# Side-chain swaps in a nanobody modelled against a DUF503 protein

The target was a DUF503 domain-containing protein from Chloroflexota.

Target sequence: MYVSGVTIRFSIKWSKSLKDKRSFTNSFKKKLQSKFNISISEIDDIDSIKFAHFGIVTTASSYKIISNRINKIYEYLNKSYLEAEMIKLEKFDLS

Starting nanobody, numbered sequentially rather than by an antibody scheme: QVQLVESGGGLVQAGGSLRLSCAASGSIVSLSVVGWYRQAPGKQRELVAAIIFFGSTAYADSVKGRFTISRDNAKNTVYLQMNSLKPGDTAVYYCNLVEFKYGRASRYWGQGTQVTVSS

Structure prediction before any mutation:
């Protein structure tokens, strides 16, 4: 069994309320879950209006499968500019 | 500082059950990824069960249907219920917590608890 993921932090400069932030965070989570078999949650910056910090975790029975999925997620995040500025992106492996 | 205290290991007959506990302090288990690893003598450490955000779980094929990972957020504790134990389950079992801060995953280990399954 393999468990790996990505952490990502956004700066949401246009956000002026928790409602604004939630609009961004809900949209981001929904979009990513629609493309990949993952679990995603905010892992820090919970009370921040201007920042969102996500952990993205996936599991697979083979290293080939999980490695390819993580690489595709990483490529998607690097190619996509969403409504916010990505200020940090890191891979991790729990296996 | 994050600390993990494992308990619940011991000697049990094949077919028996044990429940391992991992009590965490200095970090919040519900915001973390928590896993149970095991290491038998002369073998590499392997991940056997993990509990992820919102309570999603994953298991190694060798323990599926026999082991159950669970979480008590009020006690900040993760459990591994081990049923139908086999001699091949004999190992030191380690709790591992991954904490996320500022785009980093920081990994913490317990000291381990011995599980011995006699035939």
């Amino acid at each position: 069994m393999y468990v790996s993921g990505v952490t990502i932090r956004f700066s949401i400069k246009w956000s002026k309320s928790l409602k604004d932030k939630r609009s961004f965070t809900n949209s981001f989570k929904k979009k990513l879950q629609s493309k990949f078999n993952i679990s995603i949650s905010e892992i820090d910056d919970i009370d921040s209006i201007k920042f969102a910090h996500f952990g993205i975790v996936t599991t697979a029975s083979s290293y080939k499968i999980i490695s390819n999925r993580i690489n595709k997620i990483y490529e998607y995040l690097n190619k996509s500019y969403l409504e916010a500025e990505m200020i940090k992106l890191e891979k991790f492996d729990l296996s | 500082q994050v600390q993990l205290v494992e308990s619940g290991g011991g000697l049990v007959q094949a077919g028996g059950s044990l429940r391992l506990s991992c009590a965490a302090s200095g970090s919040i288990v519900s915001l973390s990824v928590v896993g149970w690893y095991r290491q038998a003598p002369g073998k590499q450490r392997e991940l056997v069960a993990a509990i992820i955000f919102f309570g999603s779980t994953a298991y190694a094929d060798s323990v599926k249907g026999r082991f159950t990972i669970s979480r008590d957020n009020a006690k900040n504790t993760v459990y591994l219920q081990m049923n139908s134990l086999k001699p091949g389950d004999t190992a030191v079992y380690y709790c591992n917590l991954v904490e996320f801060k500022y785009g980093r995953a920081s990994r913490y280990w317990g000291q381990g608890t011995q599980v011995t399954v006699s035939s």

All structures and outcomes below were computed, so statements about binding describe predicted interface quality and were not tested by experiment.

Design 1. Ala58→Val/Arg104→Thr scored below the starting nanobody, which remained the baseline. In CDR2, Ala58 had rested against target Thr59, while Arg104 in CDR3 had lain near the like charge of target Lys88. The variant could not be placed on the target with confidence, so its contacts were unknown. Removing a repulsion might ordinarily help, and a branched valine might crowd a site that fits alanine, but the two effects could not be separated.

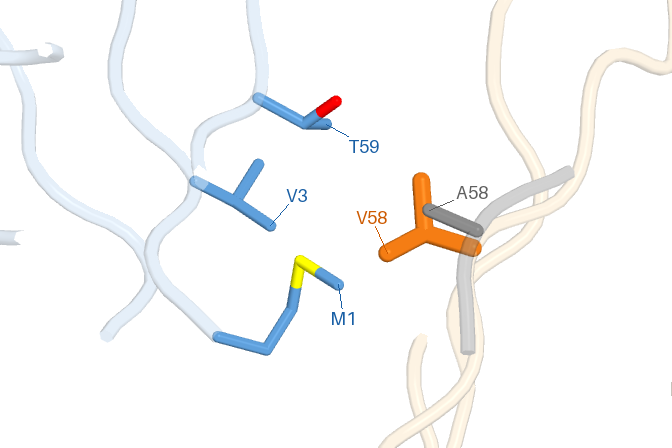
Ala58→Val beside target Met1, Val3 and Thr59, with the old side chain in gray, the new one in orange and target residues in blue. Throughout, dashed lines are the polar contacts of just the one model drawn; the text counts only contacts that most of the models share.

Design 2. Ile52→Leu/Arg107→Gln was expected to enhance affinity greatly and became the baseline. In CDR2, Ile52 had packed against target Val57, whereas leucine reached target Ser39 and Thr59. In CDR3, Gln107 still lay against target Leu94 but lacked the arginine's hydrogen bond to its backbone. Elsewhere, binder Val33 switched from target Leu94 to Val57, and binder Tyr37 lost its own bond to the Leu94 backbone. Binder Leu47 gained contact with target Tyr2, and binder Phe53 formed a backbone hydrogen bond with target Ser39. Leucine branches farther from the backbone than isoleucine and may have let CDR2 settle better against the target's strands, although neither swap was tested alone.

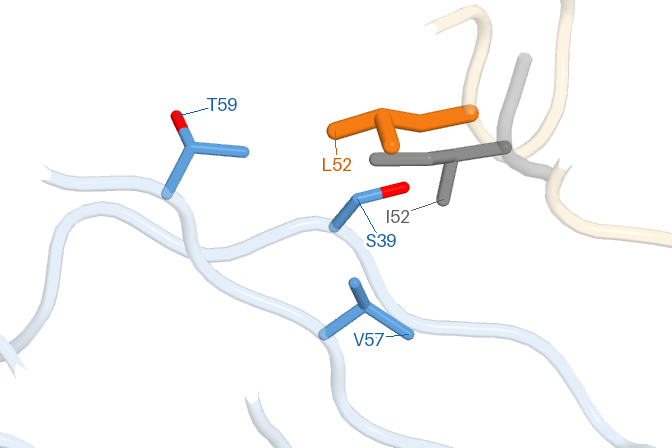
Ile52→Leu with target Ser39, Val57 and Thr59.

Design 3. Phe53→Leu/Ala105→Phe scored far below the baseline. Besides making its backbone bond, Phe53 in CDR2 had covered target Ser39, Ile40, Ser41, Gly55 and Val57. Ala105 in CDR3 had touched target Phe92. No reliable binding geometry emerged for the variant. A flat ring plausibly covered the surface around side-chain-free Gly55 better than leucine could, and the added bulk at binder position 105 may also have interfered.

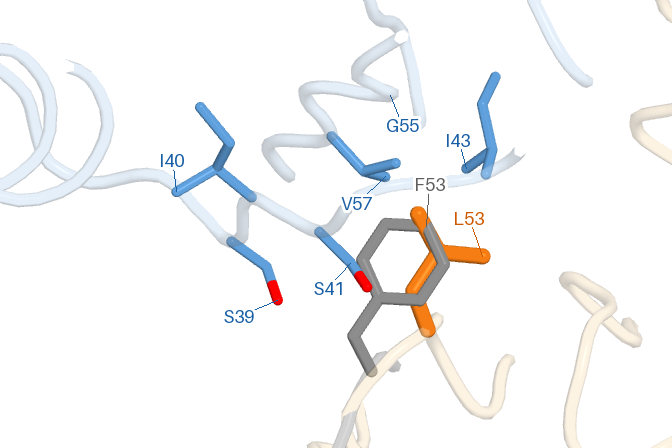
Phe53→Leu with target Ser39, Ile40, Ser41, Ile43, Gly55 and Val57.

Design 4. A large reduction in affinity was expected from Ser56→Gly/Tyr59→Arg. Both binder positions lay in CDR2 at the rim of the interface. Ser56 had only grazed target Ser39, and glycine made no lasting contact. Arg59 brushed target Met1 as lightly as the tyrosine had, and binder Leu47 lost its contact with target Tyr2. These small changes did not account for so large a drop, though glycine may have loosened the loop.

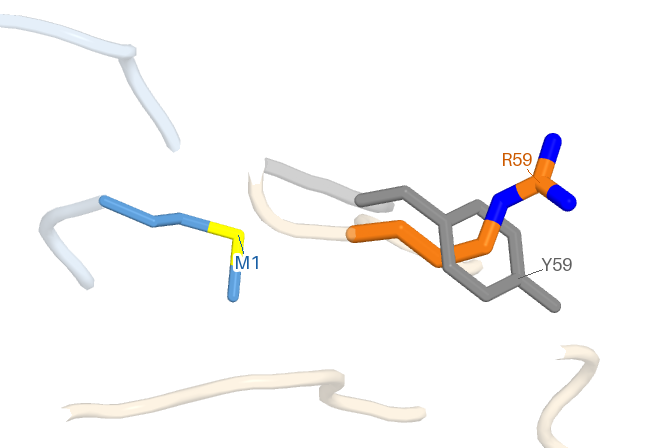
Tyr59→Arg beside target Met1.

Design 5. Leu52→Ile/Gly103→Leu fell far below the baseline in score. The restored isoleucine returned to target Val57 and gave up Ser39 and Thr59. The backbone bond from binder Phe53 to target Ser39 disappeared, as did the contact between binder Leu47 and target Tyr2. This partial reversal of design 2 suggested that Leu52 supported the CDR2 arrangement. In CDR3, Gly103 had skimmed target Thr7, Ile43, Asp44, His53 and Glu90, whereas leucine packed against target Arg9, His53 and Lys88. Binder Gln107 also gained a hydrogen bond to the backbone of target Asp93, but the new contacts did not rescue the design.

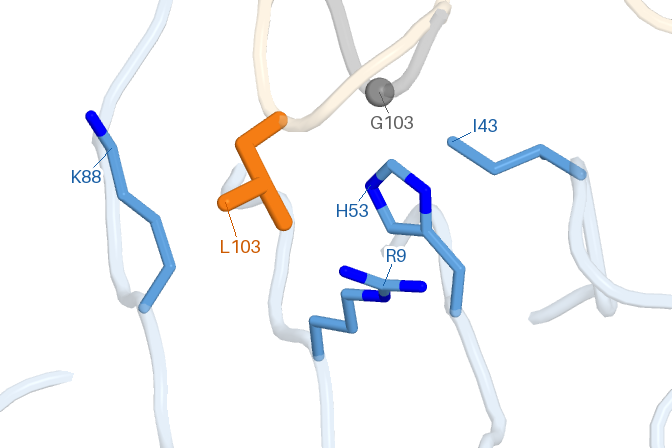
Gly103→Leu with target Arg9, Ile43, His53 and Lys88.

Design 6. Phe53→Ile/Tyr59→Arg was expected to reduce affinity sharply. The swaps removed the binder ring spanning target Ser39, Ile40, Ser41, Gly55 and Val57, along with a tyrosine at the edge of target Met1. The resulting complex was too uncertain to interpret. Because Tyr59→Arg had still allowed a defined complex in design 4, loss of the Phe53 ring was the likelier cause of that uncertainty.

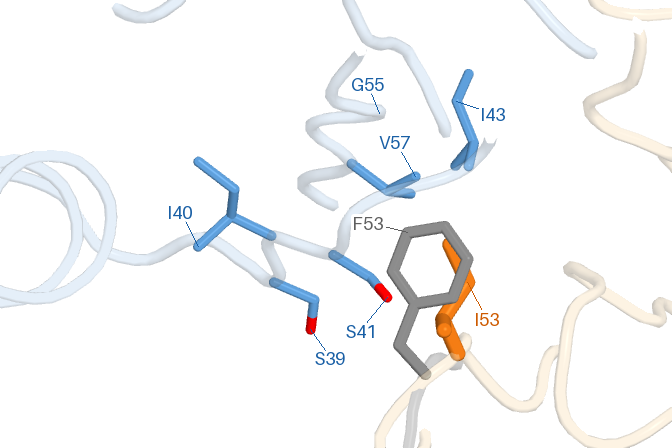
Phe53→Ile with target Ser39, Ile40, Ser41, Ile43, Gly55 and Val57.

Design 7. Ala105→Pro/Ser106→Thr scored far above the baseline and replaced it, carrying Leu52 and Gln107 forward. In CDR3, proline packed against target Phe92 as alanine had, and neither serine nor threonine at position 106 held a steady contact with the target. Binder Phe100 lost its contact with target Thr7. The contacts thus did not explain the gain. Proline restricts the backbone and threonine favors extended conformations, so either may have steadied the loop in a suitable shape.

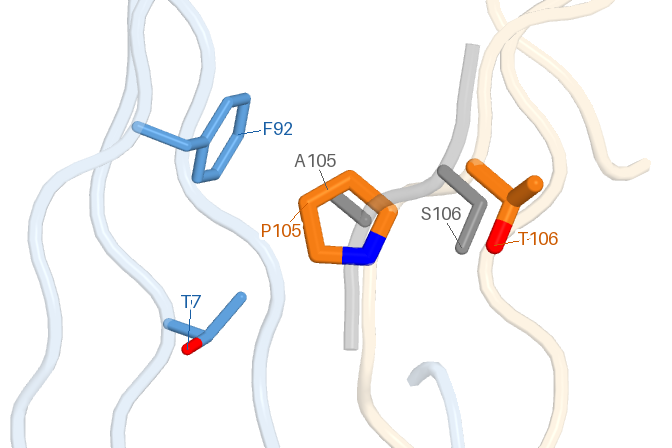
Ala105→Pro/Ser106→Thr with target Thr7 and Phe92.

Design 8. Phe54→Tyr/Arg104→Lys scored about level with the baseline and was not retained. In CDR2, Tyr54 kept the phenylalanine's packing against target Ser41 and added a hydrogen bond to it. In CDR3, Lys104 made no persistent target contact, whereas the arginine had sat near target Lys88. Both changes looked favorable but brought no net benefit, perhaps because interactions exposed to water contribute little.

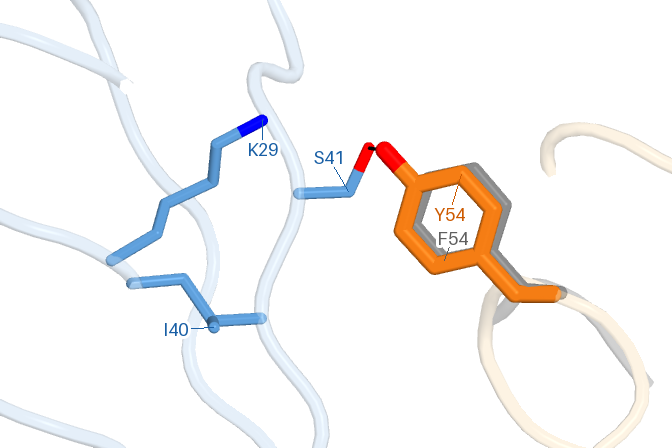
Phe54→Tyr with target Lys29, Ile40 and Ser41.

Design 9. With Phe53→Leu/Gln107→Leu, the score dropped far below the baseline. Binder Phe53 had been lying across target Ser39, Ile40, Ser41, Ile43 and Val57, and binder Gln107 against target Leu94. A leucine facing Leu94 was chemically reasonable, but the variant had no dependable placement in which to assess it. The result resembled design 3 despite a different second swap, again pointing to the missing ring at position 53.

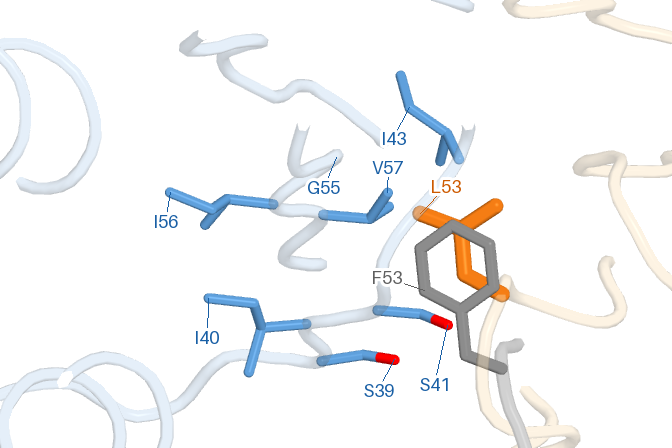
Phe53→Leu with target Ser39, Ile40, Ser41, Ile43, Gly55, Ile56 and Val57.

Design 10. Leu52→Val/Pro105→Glu was expected to reduce affinity substantially. The shorter Val52 touched target Ser39 and Val57 but no longer reached Thr59. Glu105 still lay against target Phe92, although it put a charge beside that ring and removed proline's constraint. Binder Ala58 lost contact with target Met1, and two backbone hydrogen bonds were lost, from binder Phe53 to target Ser39 and from binder Gly103 to target His53. Both loops appeared less well seated. As with isoleucine, a β-branched residue at position 52 coincided with the absence of the Ser39 bond.

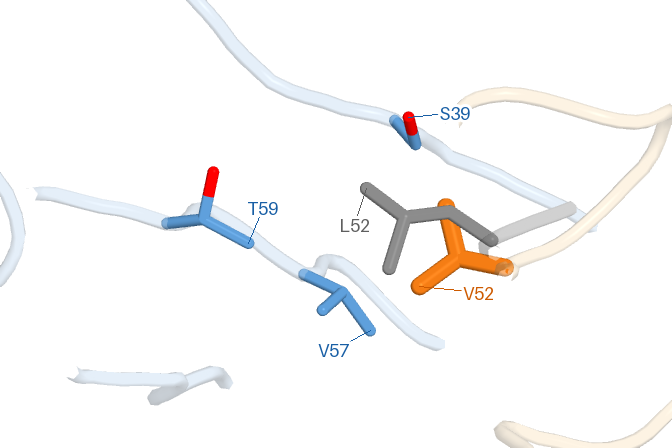
Leu52→Val with target Ser39, Val57 and Thr59.

Design 11. Phe54→Tyr/Gly103→Arg scored below the baseline. Binder Tyr54 again added a hydrogen bond to target Ser41. Binder Gly103 had made backbone hydrogen bonds with target Asp44 and His53. Arginine lost both, packing against His53 and bringing its positive charge close to target Arg9, while binder Tyr37 lost contact with target Ser95. Since Tyr54 had been tolerated in design 8, Arg103 was the more probable liability. Together with design 5, this suggested that a bulky side chain here hindered the loop's close approach.

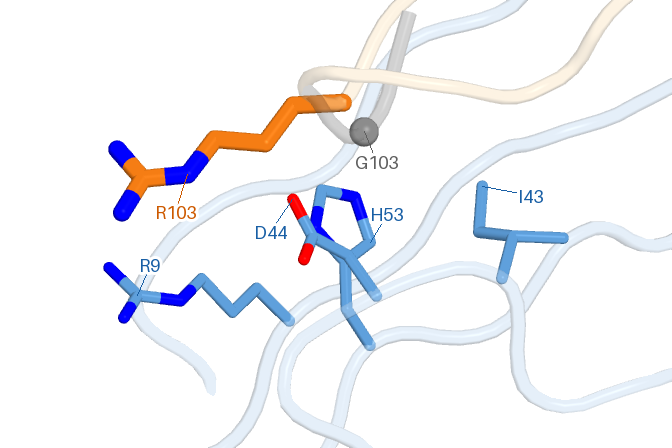
Gly103→Arg with target Arg9, Ile43, Asp44 and His53.

Design 12. Leu52→Lys/Phe53→Leu scored far below the baseline. These adjacent binder residues had together covered target Ser39, Ile40, Ser41, Ile43, Val57 and Thr59. The variant's position on the target was unresolved. Lysine would have brought a charge onto an uncharged patch, but Phe53→Leu had already accompanied similar results, so the lysine's share was unknown.

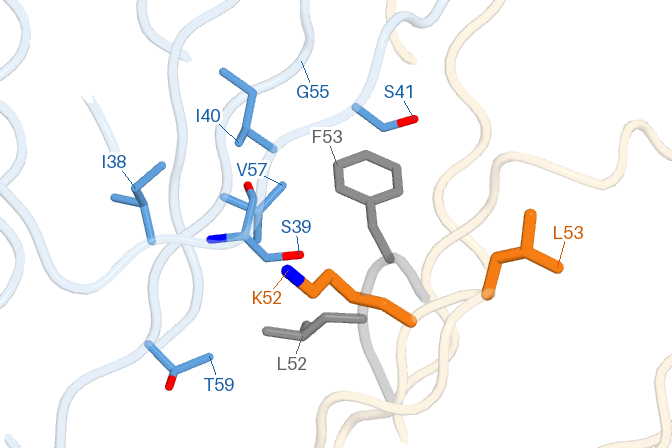
Leu52→Lys/Phe53→Leu, overlaid on the baseline's pose, with target Ile38, Ser39, Ile40, Ser41, Gly55, Val57 and Thr59.

Design 13. For Phe53→Tyr/Phe100→Arg, the expectation was a steep reduction in affinity. Binder Phe53 had occupied the patch around target Ser41 and Val57, and Phe100 in CDR3 had packed against target Ile43 and Phe92. No trustworthy complex was obtained. Tyrosine kept the ring but added a hydroxyl that may not have fitted, while arginine placed a charge where two nonpolar target residues had met a ring. Either swap could have been responsible.

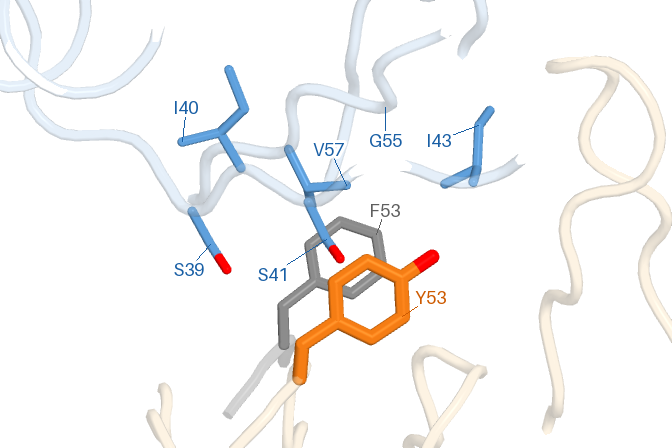
Phe53→Tyr, overlaid on the baseline's pose, with target Ser39, Ile40, Ser41, Ile43, Gly55 and Val57.

Design 14. Val33→Ile/Leu52→His left the score far below the baseline. Val33 in CDR1 had packed against target Val57, close to where binder Leu52 met target Ser39 and Thr59. The variant's binding mode was uncertain. An extra carbon at position 33 and a rigid polar ring at position 52 may have crowded this small region.

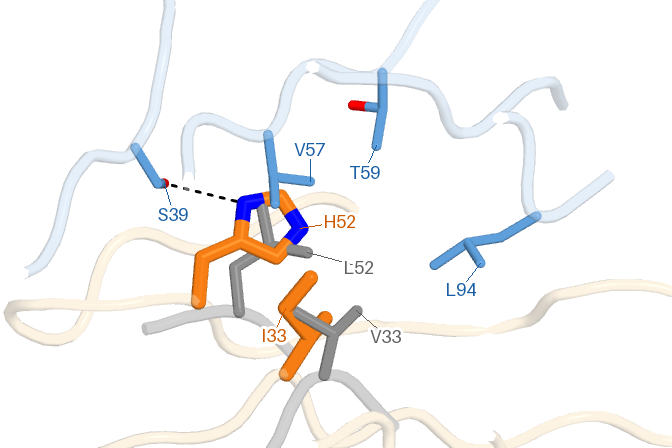
Val33→Ile/Leu52→His with target Ser39, Val57, Thr59 and Leu94.

Design 15. Val33→Leu/Leu52→Glu was expected to reduce affinity greatly. The same binder contacts, with target Val57, Ser39 and Thr59, were at stake, and again no convincing placement was found. Glutamate would have had no positive partner among those residues, and leucine may have been too long for position 33. The pairing did not distinguish these explanations.

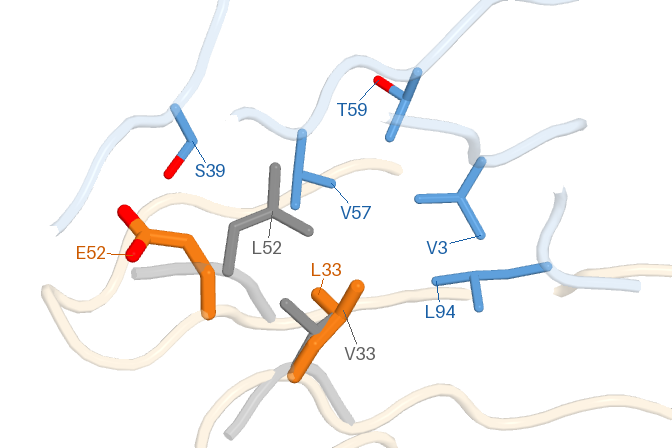
Val33→Leu/Leu52→Glu, overlaid on the baseline's pose, with target Val3, Ser39, Val57, Thr59 and Leu94.

Design 16. Phe54→Gly/Gln107→His scored far below the baseline. Glycine gave up the ring's packing against target Ser41, while histidine preserved the contact with target Leu94. Binder Val33, Leu52 and Phe53 gained contacts with target Leu94, Val57 and Gly55, respectively. However, binder Tyr37 and Ala58 parted from target Ser95 and Met1, and binder Gly103 lost its backbone bond to target Asp44. Removing the Phe54 ring may have let the nanobody shift, though a contribution from His107 could not be excluded.

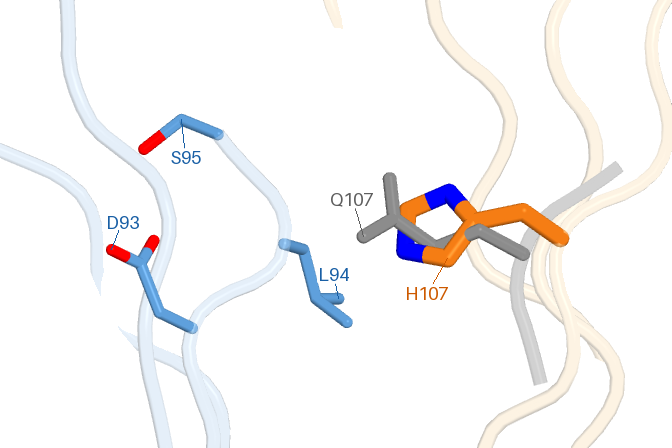
Gln107→His with target Asp93, Leu94 and Ser95.

Design 7 was the best overall. It carried Ile52→Leu/Ala105→Pro/Ser106→Thr/Arg107→Gln, scored far above the starting nanobody and had a confidently predicted interface.

Final sequence: QVQLVESGGGLVQAGGSLRLSCAASGSIVSLSVVGWYRQAPGKQRELVAAILFFGSTAYADSVKGRFTISRDNAKNTVYLQMNSLKPGDTAVYYCNLVEFKYGRPTQYWGQGTQVTVSS

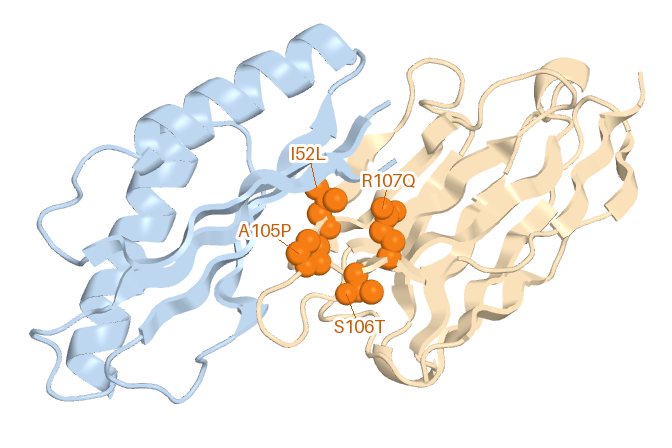
The final complex, with the target in pale blue, the binder in pale orange and the side chains that differ from the start as orange spheres.

The predictions favored a binder that covered the target's strands with closely fitted, mostly nonpolar side chains. In CDR2, they favored leucine at position 52 against target Ser39 and Thr59, and phenylalanine at 53 across target Ser39, Ile40, Ser41, Ile43 and Val57, with its backbone bond to Ser39 intact. An aromatic ring, phenylalanine or tyrosine, suited position 54 beside target Ser41. Small binder residues were preferred at 33 and 58, with valine against target Val57 and alanine against target Met1 and Thr59.

In CDR3, the favored arrangement had Phe100 against target Ile43 and Phe92, Gly103 bonded through its backbone to target Asp44 and His53, Pro105 on target Phe92 followed by Thr106, and Gln107 beside binder Val98 on target Leu94. Framework Leu47 met target Met1 and Val3, while framework Tyr37 and Trp109 met target Ser95. The predictions disfavored replacing Phe53, putting β-branched or polar residues at 52, adding bulk at 33 or 103, introducing charge at 100 or 105, and placing glycine at 54. Because every design contained two swaps, these preferences remained inferences, best supported at positions 52 and 53.